# An antibody Fv on the helices and strands of a PqqD family protein

The surface covered by the binder, on a bacterial PqqD family protein, combined a helical face with an adjoining set of strands and short loops. The helices presented aliphatic and aromatic side chains among charged ones, while the strands and loops offered further nonpolar patches, acidic groups and accessible backbone. The binder was an antibody Fv, made of heavy-chain (HC) and light-chain (LC) variable domains. Every structure and binding outcome described here was computed, not measured.

Target sequence: MDLNKKVKFADMVFAQEVDGEMVLLDMNSENYFGLDAVGTDIWVAMQQKKNLQEVLESLLEQYDVEEEVIKQDLEAFVHKLVESGLVEVVA

Starting Fv: VH: QITLKESGPTLVKPTQTLTLTCTFSGFSLSPLNVAVSWIRQPPGKALEWLASILDSKFNYNNPSLKSRLTVTKDTSKNQVVLTMTNMDPVDTATYYCARIEDLFLRGAGFDVWGQGTLVTVSS VL: DIQMTQSPSSLSTSVGDRVTITCRASQGIYNGLAWYQQKPGKAPKLLIYAASSLQSGVASRFSGSGSGTDFTFTISSLQPEDVATYFCQQDLSYPKTFGQGTKLEIK

Here is the predicted structure of the unmutated complex.
């Protein structure tokens, strides 16, 4: 995955935090998606950072893990969000 | 194939501390993924969620047992450990470890369970 | 804590029958609900997640529906191997909580 790209959030997704974990409602499909605490941190970083590379850098600062491990995890997570219709990967 | 296996004592006396280990096979734990939970079931009764661990920062304990529970993850040993203090006969149950497969997501249910281990608490 | 109440507590019916089990949450949980099957002496098996999504490898005769507080689990045509106890579980908030179970038998 090209980390110089960023995500575009689906237009009708409402996000709310419950017990430190984000809950996403897709208002078009009425599907509900839960993120755990780490997934919540990634979701928040994706809204604040310029691209996925900056998201990765933010996560490396927060978590004591090897870069390749968290890079693979981030790419897998973004892929799952795309499959669920919650985001698109854009230039 | 991913499997989980609970290990530890099967007989514990009242007031003693129970330590159970959940060992993963066919998958490597990482610090950031794989929420692992402990769930117990007294004979003939409902399942009770005890605790979950996501990483070193995020531990969740059932409030009804909160001061008695500690859960730790050791990725180098591919293990998650439950410690439960001050055991009582009412804590007699089958103890399971379980995980959620989806990375950083919840609401997928517990898709992989260990076989369970019966822990009896009696004098 | 969110309480999960199942109905009925037990059910005896015939092979080929449609089985319906309900689960009610004490407050709204959206679609944050799972259904499990548990056979005697075995760990639970996940059947349905997100209220209506069929877990991989689970037979299509199992289904789930509902959102909010009221949920339904259905076996469209009961098979002999479906004798088990069935549980719902909410995953919206901590503590994660389970229904008390419905014991399903064949008469």
């Amino acid at each position: 995955m090209d980390l110089n790209k960023k995500v575009k959030f689906a237009d009708m997704v409402f996000a709310q935090e419950v017990d430190g974990e984000m809950v996403l409602l897709d208002m078009n499909s009425e599907n509900y998606f839960g993120l755990d605490a780490v997934g919540t941190d990634i979701w928040v970083a994706m809204q604040q950072k310029k691209n996925l590379q900056e998201v990765l850098e933010s996560l490396l600062e927060q978590y004591d893990v090897e870069e390749e491990v968290i890079k693979q995890d981030l790419e897998a997570f973004v892929h799952k969000l795309v499959e669920s219709g919650l985001v698109e990967v854009v230039a | 194939q991913i499997t989980l296996k609970e290990s530890g004592p099967t007989l514990v006396k009242p007031t003693q501390t129970l330590t159970l280990t959940c060992t993963f096979s066919g998958f490597s734990l990482s610090p950031l993924n794989v929420a692992v939970s402990w769930i117990r079931q007294p004979p003939g009764k409902a399942l009770e969620w005890l605790a979950s661990i996501l990483d070193s920062k995020f531990n969740y304990n059932n409030p009804s047992l909160k001061s008695r529970l500690t859960v730790t993850k050791d990725t180098s040993k591919n293990q998650v450990v439950l410690t439960m203090t001050n055991m009582d006969p009412v804590d007699t149950a089958t103890y399971y470890c379980a995980r959620i497969e989806d990375l950083f997501l919840r609401g997928a249910g517990f898709d992989v369970w260990g076989q369970g281990t019966l822990v009896t608490v009696s004098s | 804590d969110i309480q999960m109440t199942q109905s009925p507590s037990s059910l005896s019916t015939s092979v080929g029958d449609r089985v319906t089990i309900t689960c009610r949450a004490s407050q709204g949980i959206y679609n944050g609900l799972a259904w499990y099957q548990q056979k005697p002496g075995k760990a639970p098996k996940l059947l349905i997640y997100a209220a209506s999504s069929l877990q991989s490898g689970v037979a299509s005769r199992f289904s789930g529906s509902g959102s909010g507080t009221d949920f339904t689990f259905t076996i469209s045509s009961l098979q002999p191997e479906d004798v088990a106890t069935y549980f719902c579980q909410q995953d919206l908030s901590y503590p994660k909580t389970f229904g008390q179970g419905t014991k399903l038998e064949i008469k």

Numbering ran sequentially along each chain and followed no antibody scheme. Below, binder residues carry HC or LC, and residues without a chain label belong to the target. Each trial was compared with the baseline, the best design up to that point.

## CDR-H3 and the CDR1 loops

In the starting model, the third heavy-chain complementarity-determining loop, CDR-H3, spanned the helices and strands. CDR-H1 and CDR-H2 lay on the helical side, and the light chain met the strand side.

The first trial, HC p.Phe104Ile in CDR-H3, scored far below the baseline. HC Phe104 had rested among Val38, Gly39, Ile42, Asp73 and Phe77 of the target helices, with its backbone hydrogen-bonded to that of Asp36. The variant could not be placed reliably on the target, so its contacts were unknown. Isoleucine is also hydrophobic, but it is smaller and branches close to the backbone, which suggested that this site needed the size or flat shape of the ring.

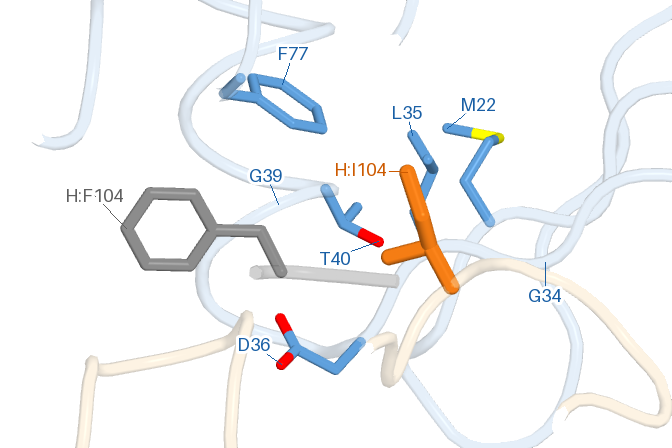
HC p.Phe104Ile is overlaid on the baseline pose near Leu35, Asp36, Gly39 and Phe77, with the old side chain gray, the new one orange and target residues blue. These views use one predicted model apiece and draw its polar contacts as dashes; a bond that most other predictions lack is treated as absent in the text.

HC p.Leu32Ile + HC p.Arg106Pro was predicted to impair binding severely. In CDR-H1, HC Leu32 had lain against Tyr63, Val65 and Ile70. In CDR-H3, HC Arg106 had run along Gly34 and Leu35, forming a salt bridge with Glu21 and a backbone-to-backbone hydrogen bond with Gly34. No dependable model of the complex emerged. Proline lacks both a positive charge and a backbone NH, making it a plausible misfit beside this strand, but the two mutations could not be judged separately.

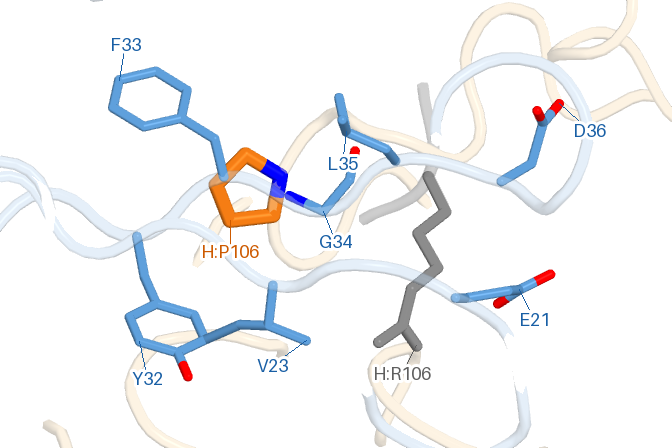
HC p.Arg106Pro is superimposed on the baseline pose beside target Glu21, Gly34 and Leu35.

With HC p.Phe104Asn, the Fv greatly underperformed in silico. A short polar amide replaced the ring that had lain between Val38, Ile42 and Phe77, and the binder's position became uncertain. Asparagine would probably leave much of that space empty, and burying an amide without hydrogen-bond partners is costly.

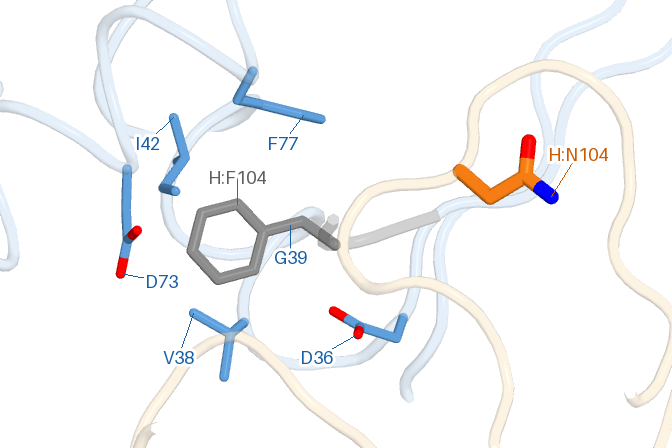
HC p.Phe104Asn is laid onto the baseline pose among target Val38, Gly39, Ile42 and Phe77.

The pair HC p.Leu32Pro + LC p.Asn31Val was predicted to destabilize the complex strongly. HC Leu32 had covered the nonpolar patch around Val65 and Ile70, while LC Asn31, in CDR-L1, had leaned on Tyr32 in the strands. The variant gave no trustworthy arrangement to inspect. Proline may have distorted CDR-H1, valine may have fitted poorly beside Tyr32, or both may have contributed.

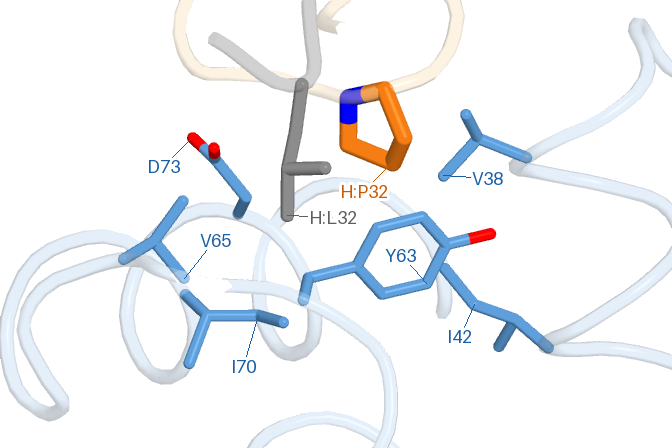
HC p.Leu32Pro is shown in the baseline pose with target Tyr63, Val65 and Ile70.

Back in CDR-H3, HC p.Arg106Tyr was expected to hurt binding greatly. Tyrosine retained considerable bulk but could not reproduce the arginine's salt bridge with Glu21, and the prediction settled on no reliable binding mode. A rigid, neutral ring appeared to be a poor substitute for a flexible cation along Gly34 and Leu35.

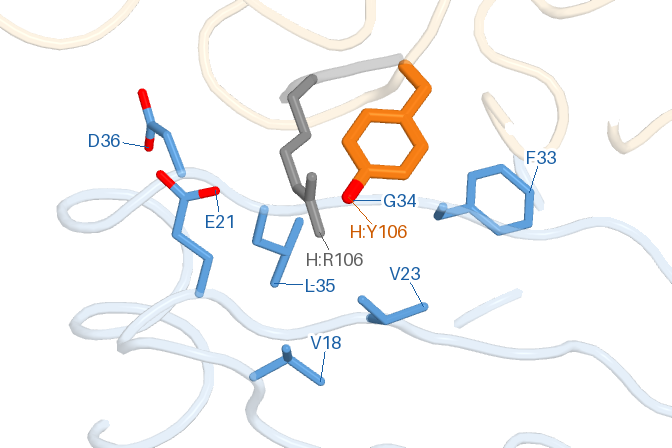
HC p.Arg106Tyr is shown with target Val18, Glu21, Val23, Gly34 and Leu35.

At the same position, HC p.Arg106Asn scored far below the baseline. Asparagine can form hydrogen bonds, but it is uncharged and has much less reach toward Glu21. Again the complex was too uncertain for new contacts to be read. Together, the tyrosine and asparagine variants implied that neither bulk nor polarity was enough, and that arginine's combination of length and charge mattered.

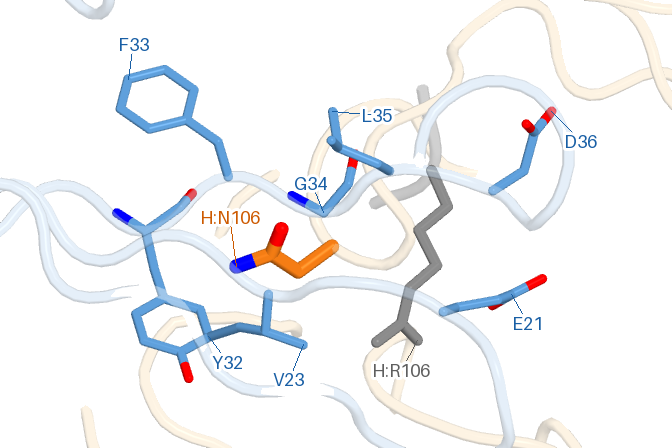
HC p.Arg106Asn is overlaid on the baseline pose near target Glu21, Gly34 and Leu35.

HC p.Pro31Thr, in CDR-H1, was predicted to improve binding and was carried forward. The proline had rested on Val65, whereas the threonine only grazed Asp73. New contacts appeared elsewhere: HC Leu32 reached Val38, HC Arg106 hydrogen-bonded to the backbone of Leu35, and LC Tyr30 hydrogen-bonded to Gln16. Since the threonine itself touched so little, the benefit may have come from releasing proline's backbone constraint and letting the Fv settle differently.

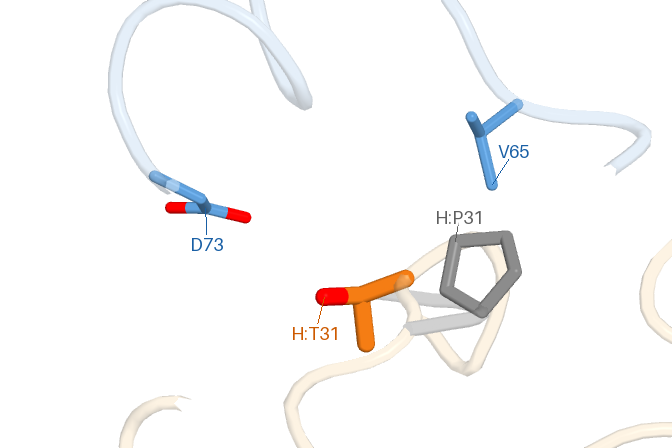
HC p.Pro31Thr is shown with target Val65 and Asp73.

Against this new baseline, HC p.Leu103Pro underperformed in silico by a wide margin. HC Leu103, in CDR-H3, had covered Asp73, Ala76 and Phe77 along one side of a helix, and without it the Fv had no well-defined placement. Proline reaches less far than leucine, and its ring may also have strained the backbone immediately before HC Phe104.

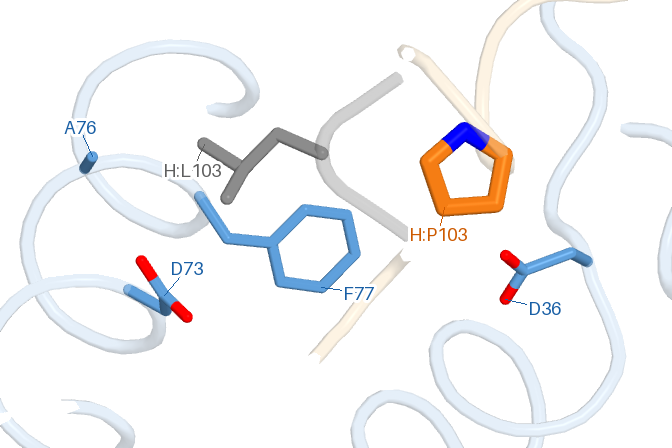
HC p.Leu103Pro is superimposed on the baseline pose beside target Asp36, Asp73, Ala76 and Phe77.

## The helical face

The CDR-H2 mutation HC p.Phe58Tyr scored above the baseline and was retained. Like the phenylalanine, the tyrosine lay against Ala37, Val38 and Tyr63, but it also formed a hydrogen bond with Asp41. Elsewhere, the bond from HC Arg106 to the Leu35 backbone was lost. The likely advantage was that a hydroxyl could engage a nearby carboxylate while the ring kept its existing packing.

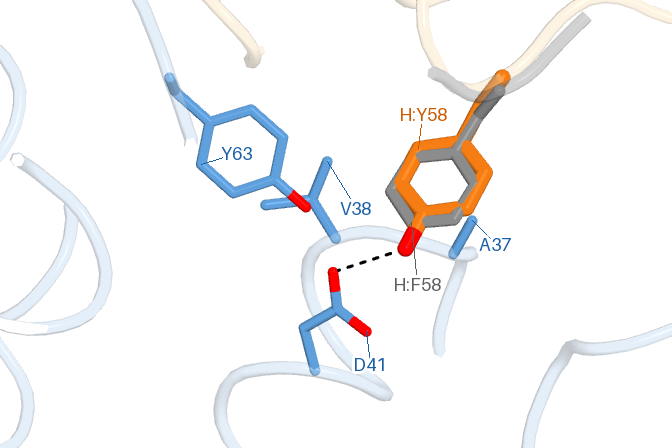
HC p.Phe58Tyr is shown among target Ala37, Val38, Asp41 and Tyr63.

Next came HC p.Leu32Met + HC p.Leu103Glu, which was predicted to impair binding sharply. In the baseline, HC Leu32 had touched Val38 and Tyr63. The methionine instead met Tyr63, Ile70 and Asp73, and its backbone hydrogen-bonded to Asp73. HC Glu103 gave up the leucine's contacts with Asp73, Ala76 and Phe77 and brought a negative charge close to Asp36, while HC Tyr58 parted from Tyr63. Lost packing and charge repulsion offered a reasonable explanation, although the trial did not isolate either mutation.

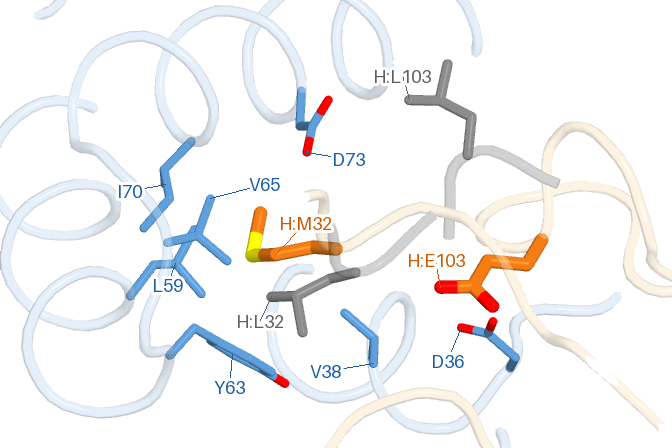
HC p.Leu32Met + HC p.Leu103Glu is shown with target Asp36, Val38, Tyr63, Ile70 and Asp73.

HC p.Phe104Lys was predicted to destabilize the complex severely. The ring's neighbours in this baseline were Val38, Gly39, Ile42, Ile70, Asp73 and Phe77, and the lysine variant yielded no credible bound geometry. Although Asp73 offered a possible countercharge, the surroundings were mostly nonpolar. With isoleucine, asparagine and lysine all scoring poorly, a large hydrophobic ring seemed the best match for this site.

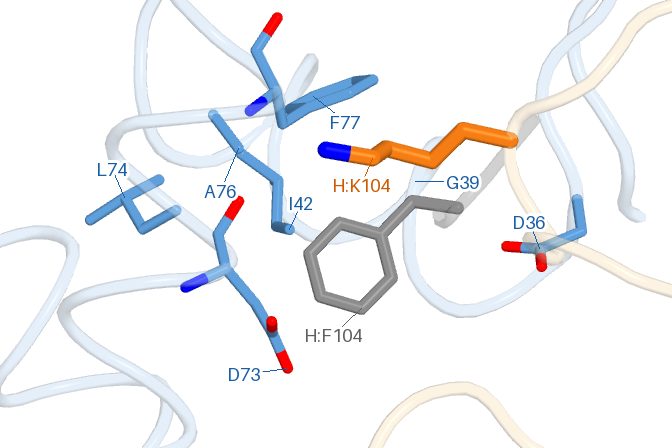
HC p.Phe104Lys is laid onto the baseline pose among target Gly39, Ile42, Asp73 and Phe77.

## CDR-L1 and CDR-H2 on the flanks

In CDR-L1, LC p.Tyr30Phe scored about level with the baseline, which was kept. The ring still lay on Val23 and Tyr32 of the target strands, but the hydrogen bond to Gln16 disappeared with the hydroxyl. That bond evidently added little, perhaps because water could satisfy the same groups. The same hydroxyl that had been favored on HC Tyr58 thus appeared dispensable here.

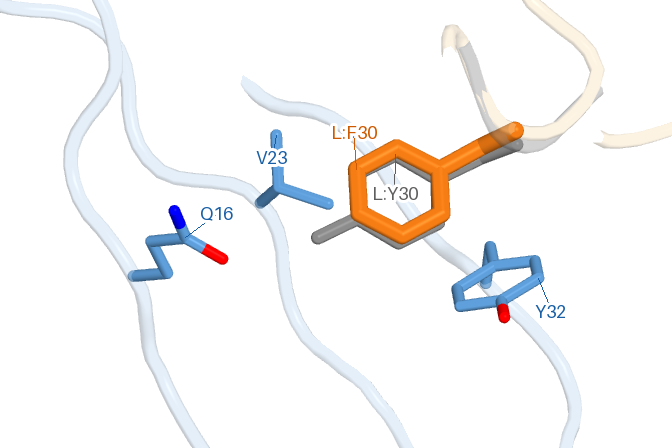
LC p.Tyr30Phe is shown beside target Gln16, Val23 and Tyr32.

The variant carrying HC p.Asp55Pro, in CDR-H2, greatly underperformed in silico. Locally, the proline kept the aspartate's contact with Tyr63 and also reached Val38. HC Leu32 gained packing against Ile70 and Asp73, along with a backbone hydrogen bond to the latter. However, HC Lys57 lost its hydrogen bond to Gln62, HC Tyr58 left Tyr63, and HC Leu103 left Asp73. Proline may have reshaped the loop and shifted its neighbours, though this mixture of gains and losses did not explain the size of the effect.

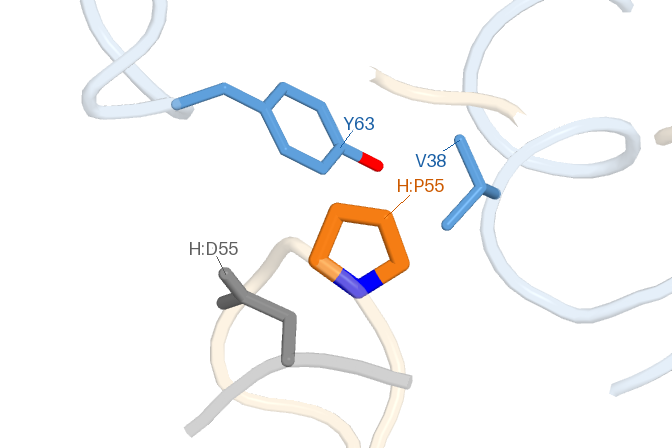
HC p.Asp55Pro is shown with target Val38 and Tyr63.

Further along CDR-H2, HC p.Tyr60Leu was expected to hurt binding. The tyrosine had only brushed Glu21 and Ala37, and the leucine made no consistent contact with the target. HC Tyr58 lost Val38, the hydrogen bond from HC Lys57 to Gln62 moved to that residue's backbone, and LC Asn31 came against Tyr32. The tyrosine's role may have been indirect, supporting the residues that did engage the target.

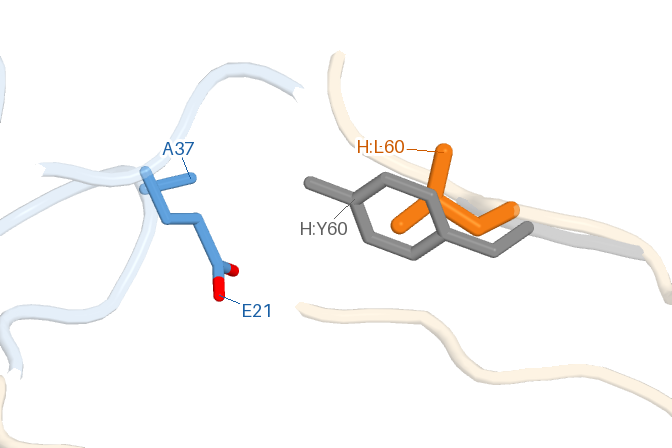
HC p.Tyr60Leu is shown near target Glu21 and Ala37.

## CDR-H3 around target Phe77

HC p.Ser56Lys + HC p.Leu105Phe outperformed the baseline in silico, and both mutations were carried forward. Neither serine nor lysine at HC position 56, in CDR-H2, made lasting contact with the target. In CDR-H3, HC Leu105 had touched Phe77 and Lys80. The phenylalanine kept these and extended to Phe33, Leu35 and Leu81, bridging strand and helix. HC Leu54 also regained contact with Ala37, and HC Asp102 its salt bridge with Lys80, both seen in the starting model. Fuller hydrophobic packing was a plausible cause, but this trial alone could not apportion the gain.

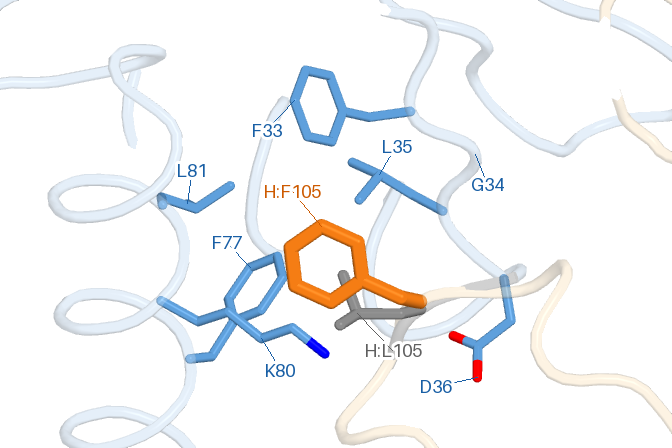
HC p.Leu105Phe is shown among target Phe33, Leu35, Phe77, Lys80 and Leu81.

The reversal HC p.Phe105Leu, which left HC Lys56 in place, scored below the new baseline. The side chain's contacts shrank back to Phe77 and Lys80. HC Leu54 lost Ala37, the salt bridge from HC Asp102 to Lys80 opened, and LC Tyr94 no longer lay against Glu21. This isolated a contribution from the phenylalanine, probably its ability to fill the space between strand and helix. Whether HC Lys56 added anything remained unresolved.

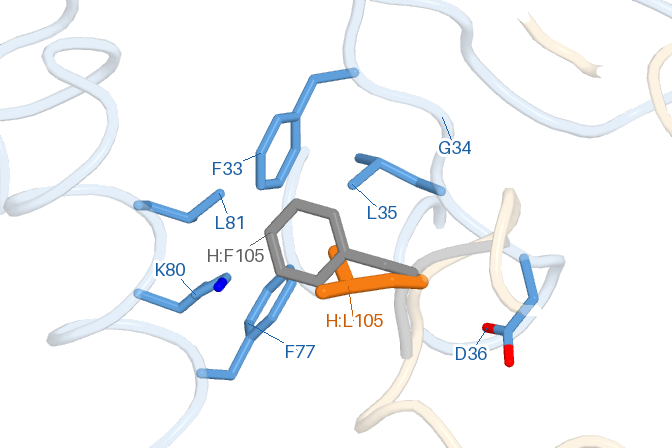
HC p.Phe105Leu is shown with target Phe33, Leu35, Phe77, Lys80 and Leu81.

HC p.Leu103Pro, tried again on the current baseline, was predicted to impair binding. This time the complex could be modelled, and the proline held none of the leucine's contacts with Asp73, Ala76 and Phe77. HC Leu32 gained Ile70 and Asp73, including a backbone hydrogen bond to Asp73. Meanwhile HC Tyr58 lost Tyr63, and LC Tyr94 lost both its backbone hydrogen bond to Asp19 and its packing against Glu21. The penalty was milder than before, possibly because the mutations retained in between helped hold the Fv in place.

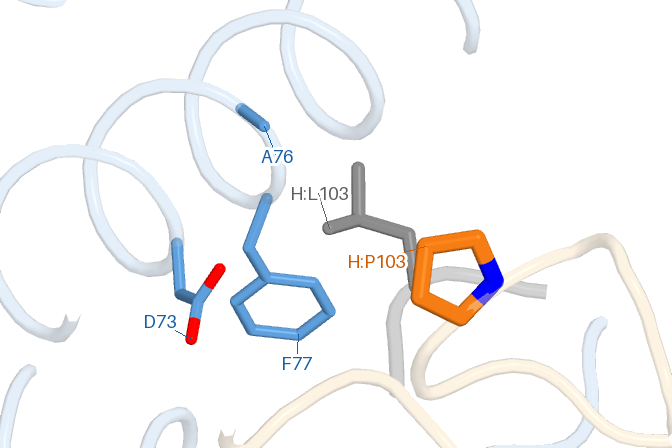
HC p.Leu103Pro is shown beside target Asp73, Ala76 and Phe77.

## The interface as a whole

The best design of the series carried HC p.Pro31Thr + HC p.Ser56Lys + HC p.Phe58Tyr + HC p.Leu105Phe. It scored far above the starting Fv, and its interface was predicted with confidence.

Final Fv: VH: QITLKESGPTLVKPTQTLTLTCTFSGFSLSTLNVAVSWIRQPPGKALEWLASILDKKYNYNNPSLKSRLTVTKDTSKNQVVLTMTNMDPVDTATYYCARIEDLFFRGAGFDVWGQGTLVTVSS VL: DIQMTQSPSSLSTSVGDRVTITCRASQGIYNGLAWYQQKPGKAPKLLIYAASSLQSGVASRFSGSGSGTDFTFTISSLQPEDVATYFCQQDLSYPKTFGQGTKLEIK

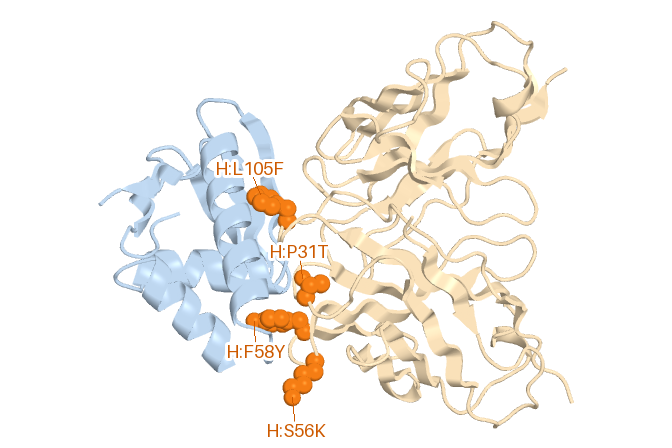
The whole final complex is shown with the target pale blue, the binder pale orange and the side chains that differ from the start as orange spheres.

Above all, the predictions favored a CDR-H3 with a hydrophobic centre and charged ends. Leucine at HC 103 lay along the helix, phenylalanine at HC 104 sat among Val38, Ile42 and Phe77, and phenylalanine at HC 105 reached from Phe33 to Leu81. The long cation of HC Arg106 paired with Glu21, and backbone hydrogen bonds tied the loop to Gly34 and Asp36. HC Asp102 paired with Lys80, although it was never varied.

Around this core, the models preferred tyrosine at HC 58, which combined packing with a hydrogen bond to Asp41, and tyrosine over leucine at HC 60. They also preferred threonine to proline at HC 31, where it hydrogen-bonded to Asp73 in the final model. At LC 30, tyrosine and phenylalanine served about equally. The predictions disfavored smaller or charged replacements for HC Phe104, neutral replacements for HC Arg106, and proline at HC 55 or HC 103. An acidic side chain near target Asp36 also looked unfavorable, though it was tried only alongside another mutation.